The surface this nanobody covers on the ribonuclease P protein component from Gammaproteobacteria combines hydrophobic side chains on a set of strands, a neighboring helix, scattered positive charges and the polar C-terminal end. All structures and binding effects described here are computer predictions, with no measurement behind them.

Target sequence: MTEYCFPRHVRLLNAGDYQSVFNDTSSKVFAGEFLLLARKRDDDQTRLGLIVSKKTDKRAVGRNRIKRLVRDSFRHHKIPLSGLDIVFLARHGIKELENADLHNRLDKAWDQLAKKALKPTQNKKRDQSRQK

Starting nanobody: EVQLVESGGGLVQAGGSLGLSCSASGLTDDTFSLGWYRQAPGKQREFVARIYIFGIISYADTVKGRFTISRDNAKNTVYLQMNSLKPEDTAVYYCSSEDVRDRYYWGQGTLVTVSS

Folding the sequences together gives this model.
Amino acid sequence: MTEYCFPRHVRLLNAGDYQSVFNDTSSKVFAGEFLLLARKRDDDQTRLGLIVSKKTDKRAVGRNRIKRLVRDSFRHHKIPLSGLDIVFLARHGIKELENADLHNRLDKAWDQLAKKALKPTQNKKRDQSRQK
Amino acid sequence: EVQLVESGGGLVQAGGSLGLSCSASGLTDDTFSLGWYRQAPGKQREFVARIYIFGIISYADTVKGRFTISRDNAKNTVYLQMNSLKPEDTAVYYCSSEDVRDRYYWGQGTLVTVSS
């Protein structure tokens, strides 16, 4: 039953969903071995997409471990993240983190992302002629 | 450190095409995107196009369908192909690099003039 904790309605489902987050990023959290990117939605739903490449970990079991830990942590933070489409991007070195350490870092990063989502978007000043 | 050198600017007739290139050196594992911005006289610098290190591409609406960004990873060079140029595309074009900490690095700029 745990394999259904991440249903389709909380997932970014296709390349267009991911592209939308990058095209209209409202907040970003750098956490060393990973990044979180967020786009504001027009509703109160929350979705998550994961980018964990073979450059992050060549082994499928290793990539799946990272994905499982991220999904588990996300499931417990959906309410503070209401109204966001989120991309998790794994970076070099994340495979070396122990489960508890990665979990703790994820918990802090979700909180930071939620707080940044409440602030006026400062990064849009760099792209201030964008009509979106 | 990070150094960005643009080339390819010049004078072109409206409806014409021009290709810009940017040679990048000093990029690190912290590099997040490479891109192009432009600044017309008396105006704020504005986003044109960006390519992320994982291959996702973003364009400003005003250039979508006319401009194409691409990258040659072997040469650490990013390109901007500009087609169907309009007088309002006249600007100094800057190559940019963004890192994962939101720091931006800029080239010296190359002038593009589109005459009617």

Numbering runs sequentially along each chain, without an antibody scheme. At the start, the binder's CDR1 loop meets target L35, L37 and R91, CDR2 gathers around target F22 on the helix, and CDR3 reaches target K28 and F30. Each mutant is built from and compared with the baseline, meaning the best design so far. Edits always refer to the binder.

Problem: Does F54I improve complementarity at the interface?

Solution: Yes, predicted binding improves greatly, and F54I enters the baseline. In CDR2, phenylalanine and isoleucine both rest against target F22 and L89, while framework W106 gains a contact with target K132. The compact, branched isoleucine may fit better where helix meets strand.

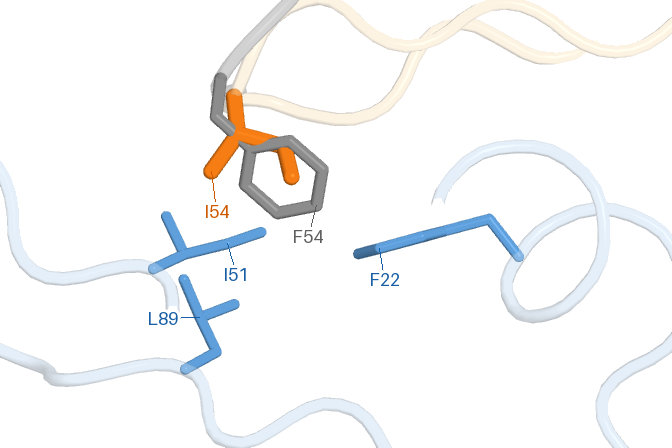
F54I beside target F22, I51 and L89, with the old side chain gray, the new one orange and target residues blue. Dashes in these pictures mark polar contacts in a single prediction; the text goes by what most predictions agree on, which may be fewer bonds.

Problem: Is the interaction likely to be reinforced by I56V?

Solution: No, it is predicted to weaken, so I56 stays. Valine, one carbon smaller, still touches target F22 from CDR2. Elsewhere, binder F47 loses a backbone hydrogen bond with target D127 and binder W106 leaves target K132, suggesting that a small trim can alter how the framework sits.

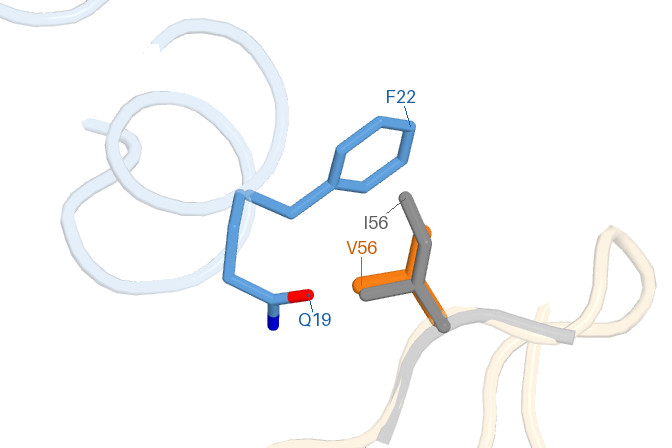
I56V with target Q19 and F22.

Problem: Is the nanobody a worse binder after I54M+S58L?

Solution: Yes, it is predicted to bind worse. Methionine keeps the contacts with target F22 and L89. Leucine, also in CDR2, trades serine's hydrogen bond to target N23 for packing against target Q19, F22 and N23. Binder F32 loses touch with target F22, and binder F47 with target D127. Either edit could be responsible, and neither is kept.

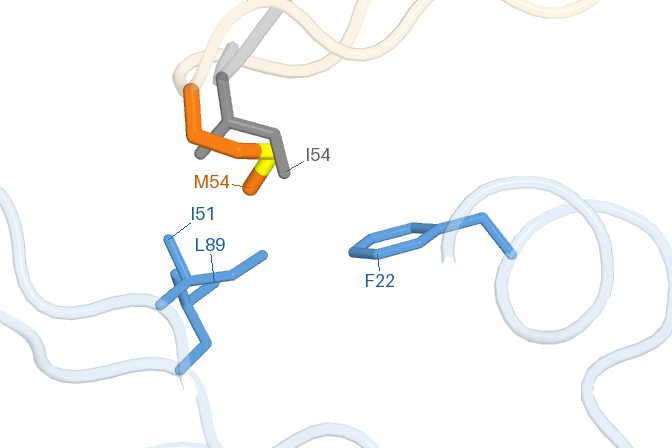
I54M with target F22, I51 and L89.

Problem: Is the I54L mutant a better binder than the baseline?

Solution: No, it is modelled as a poorer one. Leucine keeps target L89 but contacts target I51 in place of F22, and links to target R126, D127 and K132 disappear elsewhere. Since leucine and isoleucine are isomers, shape seems to matter here beyond size and oiliness.

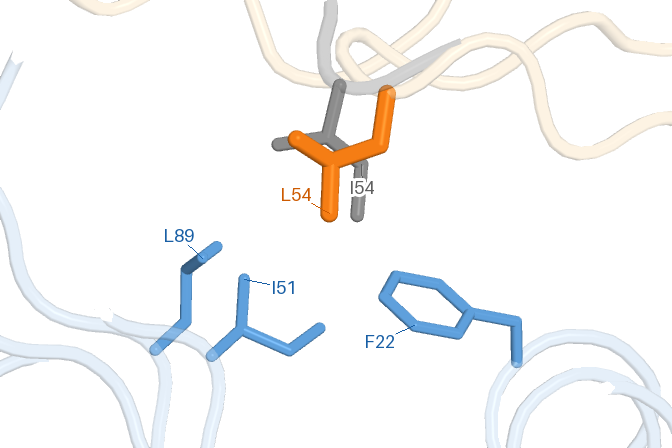
I54L with target F22, I51 and L89.

Problem: Does Y52F+I56L make the two surfaces a better match?

Solution: Yes, computed binding improves, and both edits join the baseline. Both CDR2 positions stay against target F22. Removing the tyrosine hydroxyl costs hydrogen bonds to target R126 and the target F22 backbone, and framework Y37 and F47 lose contact with target D127. Better nonpolar packing may outweigh these losses, though neither edit can be credited alone.

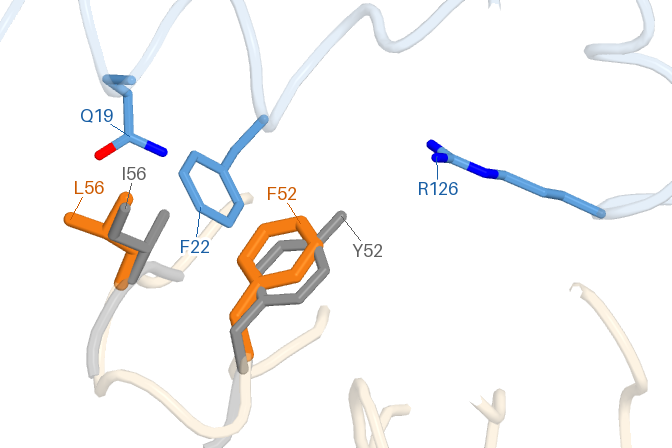
Y52F+I56L with target Q19, F22 and R126.

Problem: Is F52W+R101W likely to strengthen the interaction?

Solution: No, it is expected to undermine it. W52 keeps target F22 and also reaches target N23, which loses its hydrogen bond with binder S58. In CDR3, W101 lies against target F30 as arginine does. The larger ring at 52 may crowd its neighbors, but the two edits cannot be separated.

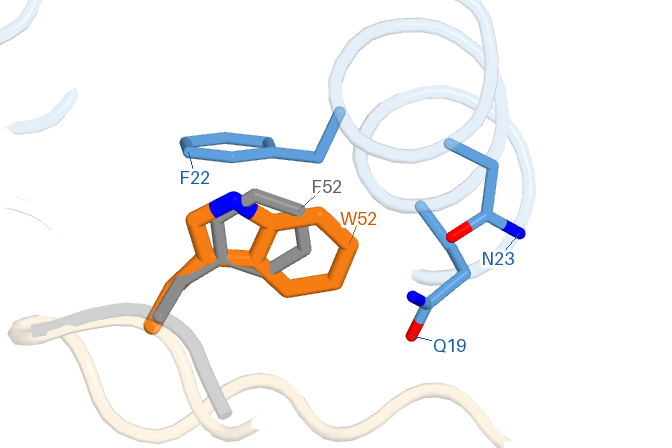
F52W with target Q19, F22 and N23.

Problem: Does R50G+D102E leave a worse binder than the baseline?

Solution: Yes, predicted binding falls. Neither arginine nor glycine at CDR2 position 50 holds a stable target contact. In CDR3, glutamate preserves the salt bridge to target K28 and adds one to target K116. The nanobody shifts, bringing its I53 against target L89. These gains do not explain the decline, although a flexible glycine might loosen CDR2.

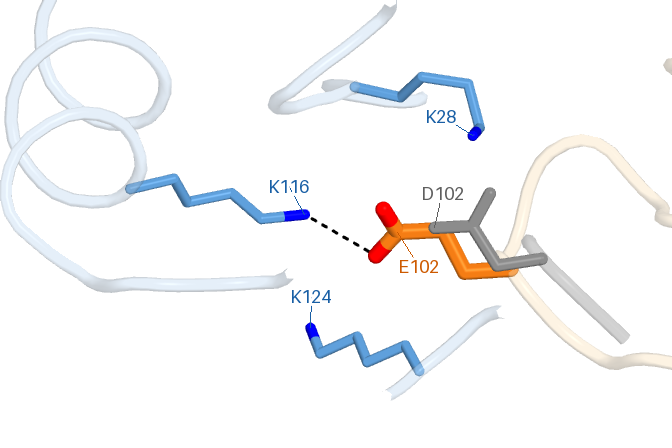
D102E with target K28, K116 and K124.

Problem: Could the F32A+R101D version be the better binder?

Solution: No, it is predicted to be far poorer, and it cannot be placed reliably on the target. In the baseline, F32 of CDR1 touches target F22, L35 and L37, while R101 leans on target F30. Alanine removes the ring, and aspartate shortens the other side chain and reverses its charge, so lost packing at either site is plausible.

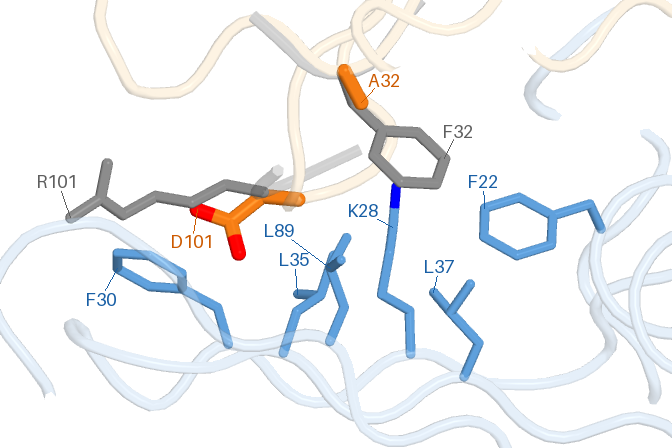
F32A+R101D laid onto the baseline's pose, with target F22, K28, F30, L35, L37 and L89.

Problem: Does Y105S improve the fit to the target?

Solution: No, predicted binding is essentially unchanged, and Y105 stays. Neither side chain makes a lasting target contact from this CDR3 position, which probably explains why the ring can go at little cost.

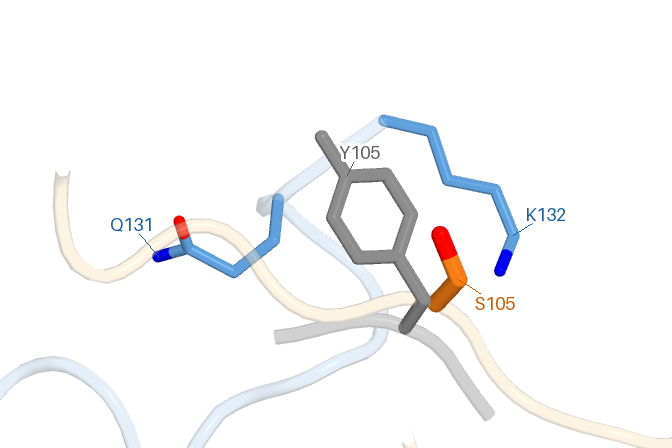
Y105S with target Q131 and K132.

Problem: Is the interaction likely to be reinforced by F52S+Y105R?

Solution: No, it is predicted to weaken severely, with no dependable bound arrangement. Serine is too small and polar to reproduce the ring's contact with target F22. That is the likelier cause, since Y105 has no regular partner on the target, but adding arginine near a basic protein could also hurt.

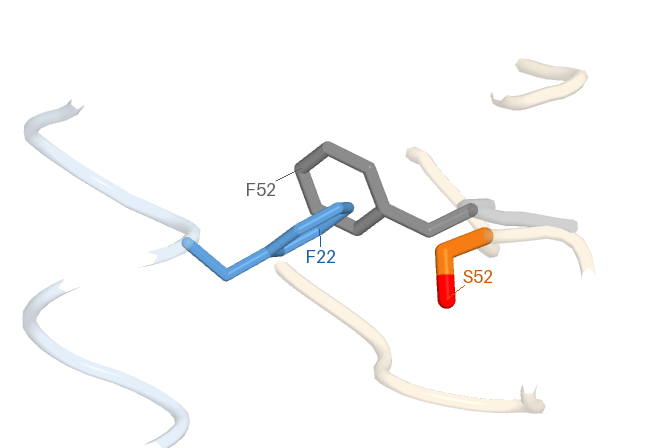
F52S with target F22.

Problem: Is the nanobody worse off after F52Y+I54F?

Solution: Yes, its computed binding is far worse. Both starting residues return and both still touch target F22, with tyrosine recovering its hydrogen bond to that residue's backbone. Position 54 exchanges target L89 for target I51. A regained hydrogen bond evidently does not guarantee a better design.

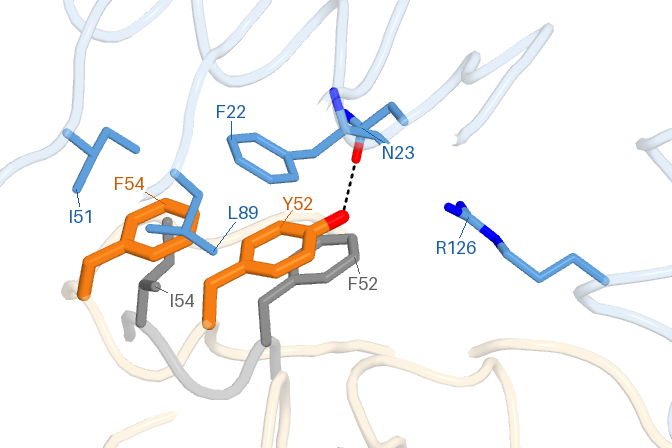
F52Y+I54F with target F22, N23, I51, L89 and R126.

Problem: Is the Y104N+Y105F mutant a better binder than the baseline?

Solution: No, they are predicted to be on par, so the baseline stands. Y104 in CDR3 only grazes target R126, S129, R130 and K132, and asparagine has no persistent contact. Position 105 remains unengaged. The nanobody shifts, but those glancing contacts appear to be worth little.

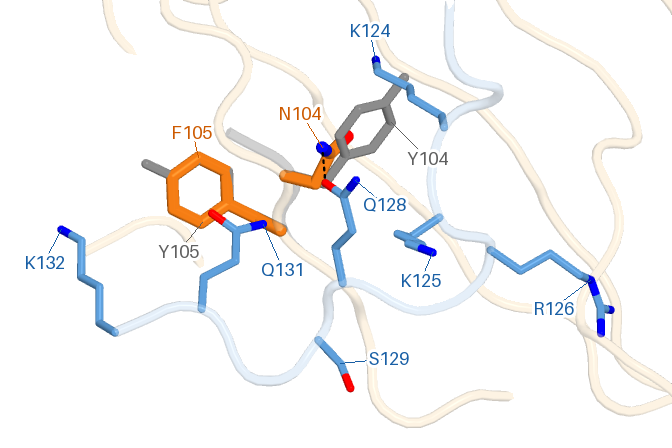
Y104N+Y105F with target K124, K125, R126, Q128, S129, Q131 and K132.

Problem: Does I54F alone improve complementarity?

Solution: No, modelled binding worsens sharply. Isoleucine touches target F22 and L89, whereas phenylalanine here meets target I51 and L89. The ring seems to fit poorly beside the helix, and this edit could be enough to account for the F52Y+I54F result.

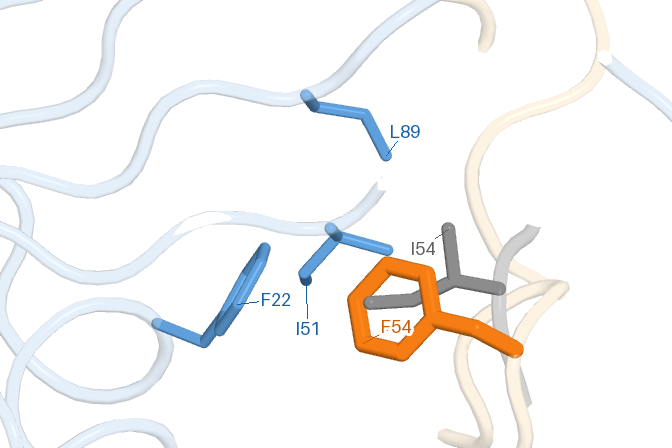
I54F with target F22, I51 and L89.

Problem: Is V100D+Y104G likely to reinforce the interaction?

Solution: No, a weaker interaction is expected. V100 in CDR3 nestles against target F30, L35 and R91. Aspartate keeps the first two, forms a salt bridge with target R91 and adds a backbone hydrogen bond to target K28. Glycine at 104, like tyrosine, only brushes the target's C-terminal end.

Binder T31 and E98 gain polar links to target R91 and R126 respectively, but binder D30 loses its salt bridge to target R91. The new aspartate may simply take over that partner while paying to shed water beside hydrophobic residues, though the glycine could contribute too.

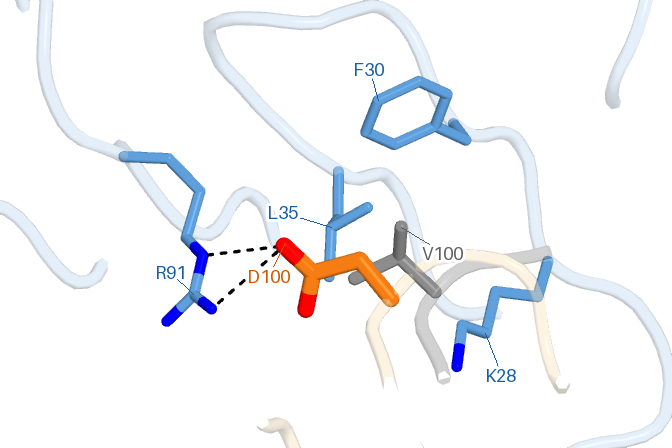
V100D with target K28, F30, L35 and R91.

Problem: Does V100Y+Y105D make for a worse binder?

Solution: Yes, it is predicted to bind worse. Tyrosine meets target F30, L35 and R91 just as valine does, and position 105 still has no firm contact. The contacts leave this result unexplained.

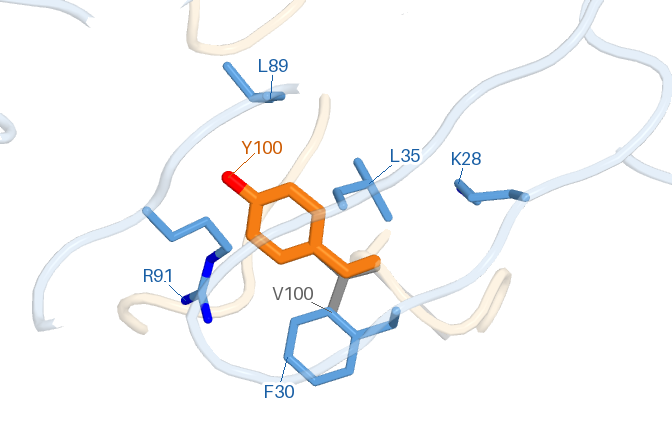
V100Y with target K28, F30, L35, L89 and R91.

Problem: Would the F52L+I54V version outdo the baseline?

Solution: No, it is a far poorer binder in the prediction, and its placement is uncertain. F52 and I54 both press against target F22, with I54 also reaching target L89. Shrinking them together may leave this patch underfilled, even though both replacements are hydrophobic.

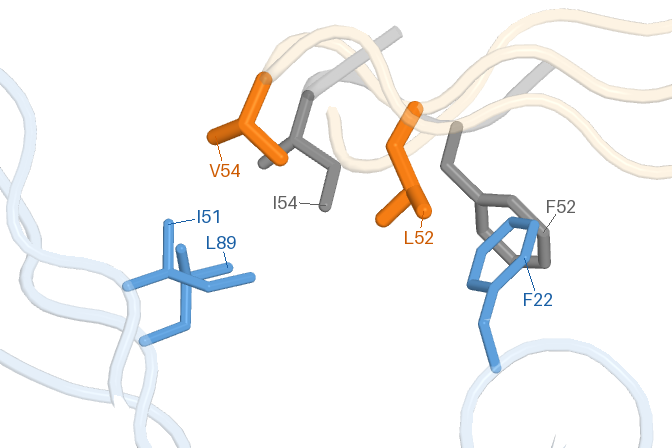
F52L+I54V with target F22, I51 and L89.

Problem: Does S58Q improve complementarity with the target?

Solution: Yes, predicted binding improves, and the edit is kept. Serine hydrogen-bonds to target N23, while glutamine bonds to that residue's backbone and also lies against it. The longer side chain plausibly adds contact area while remaining polar.

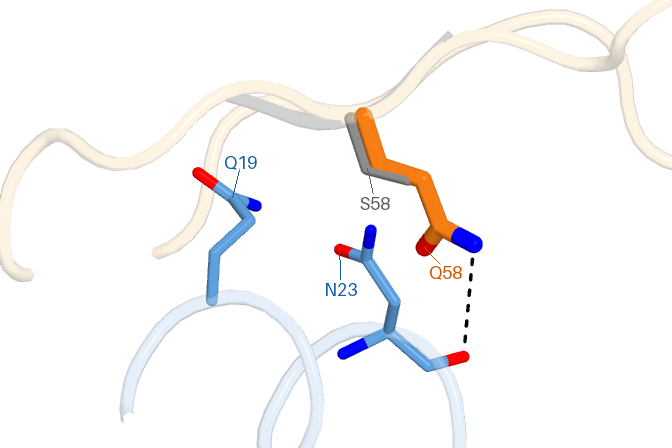
S58Q with target Q19 and N23.

The best design overall carries Y52F+I56L+S58Q on top of F54I, all in CDR2. It is predicted to bind far better than the start, and its interface is modelled with confidence.

Final nanobody: EVQLVESGGGLVQAGGSLGLSCSASGLTDDTFSLGWYRQAPGKQREFVARIFIIGLIQYADTVKGRFTISRDNAKNTVYLQMNSLKPEDTAVYYCSSEDVRDRYYWGQGTLVTVSS

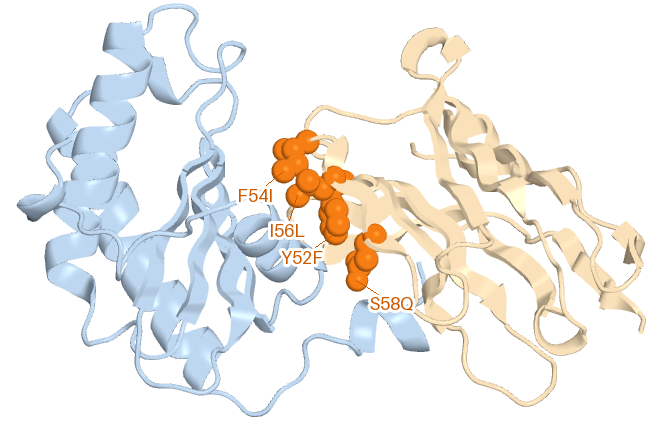
The final complex, with the target pale blue, the binder pale orange and side chains that differ from the start as orange spheres.

The predictions favor a closely fitted hydrophobic cluster around target F22, built from binder F32, F52, I54 and L56. The clearest preference is isoleucine at 54, which spans target F22 and L89 and beats both leucine and phenylalanine in single edits. F52 and L56 are supported as a pair. At the cluster's edge, position 58 does best with glutamine, which can both touch and hydrogen-bond to target N23.

Across the strands, the favored design keeps binder V100 and R101 against target F30 and matches basic residues with acids: binder D30 with target R91, and binder E98 and D102 with target K28. Binder positions 104 and 105 appear more forgiving. The predictions argue against trimming position 56 to valine and, on the evidence of combined edits, against shrinking 32 or 52, placing tryptophan at 52, or putting aspartate or tyrosine at 100. On this surface, they favor getting the hydrophobic shapes to fit over adding hydrogen bonds and salt bridges for their own sake.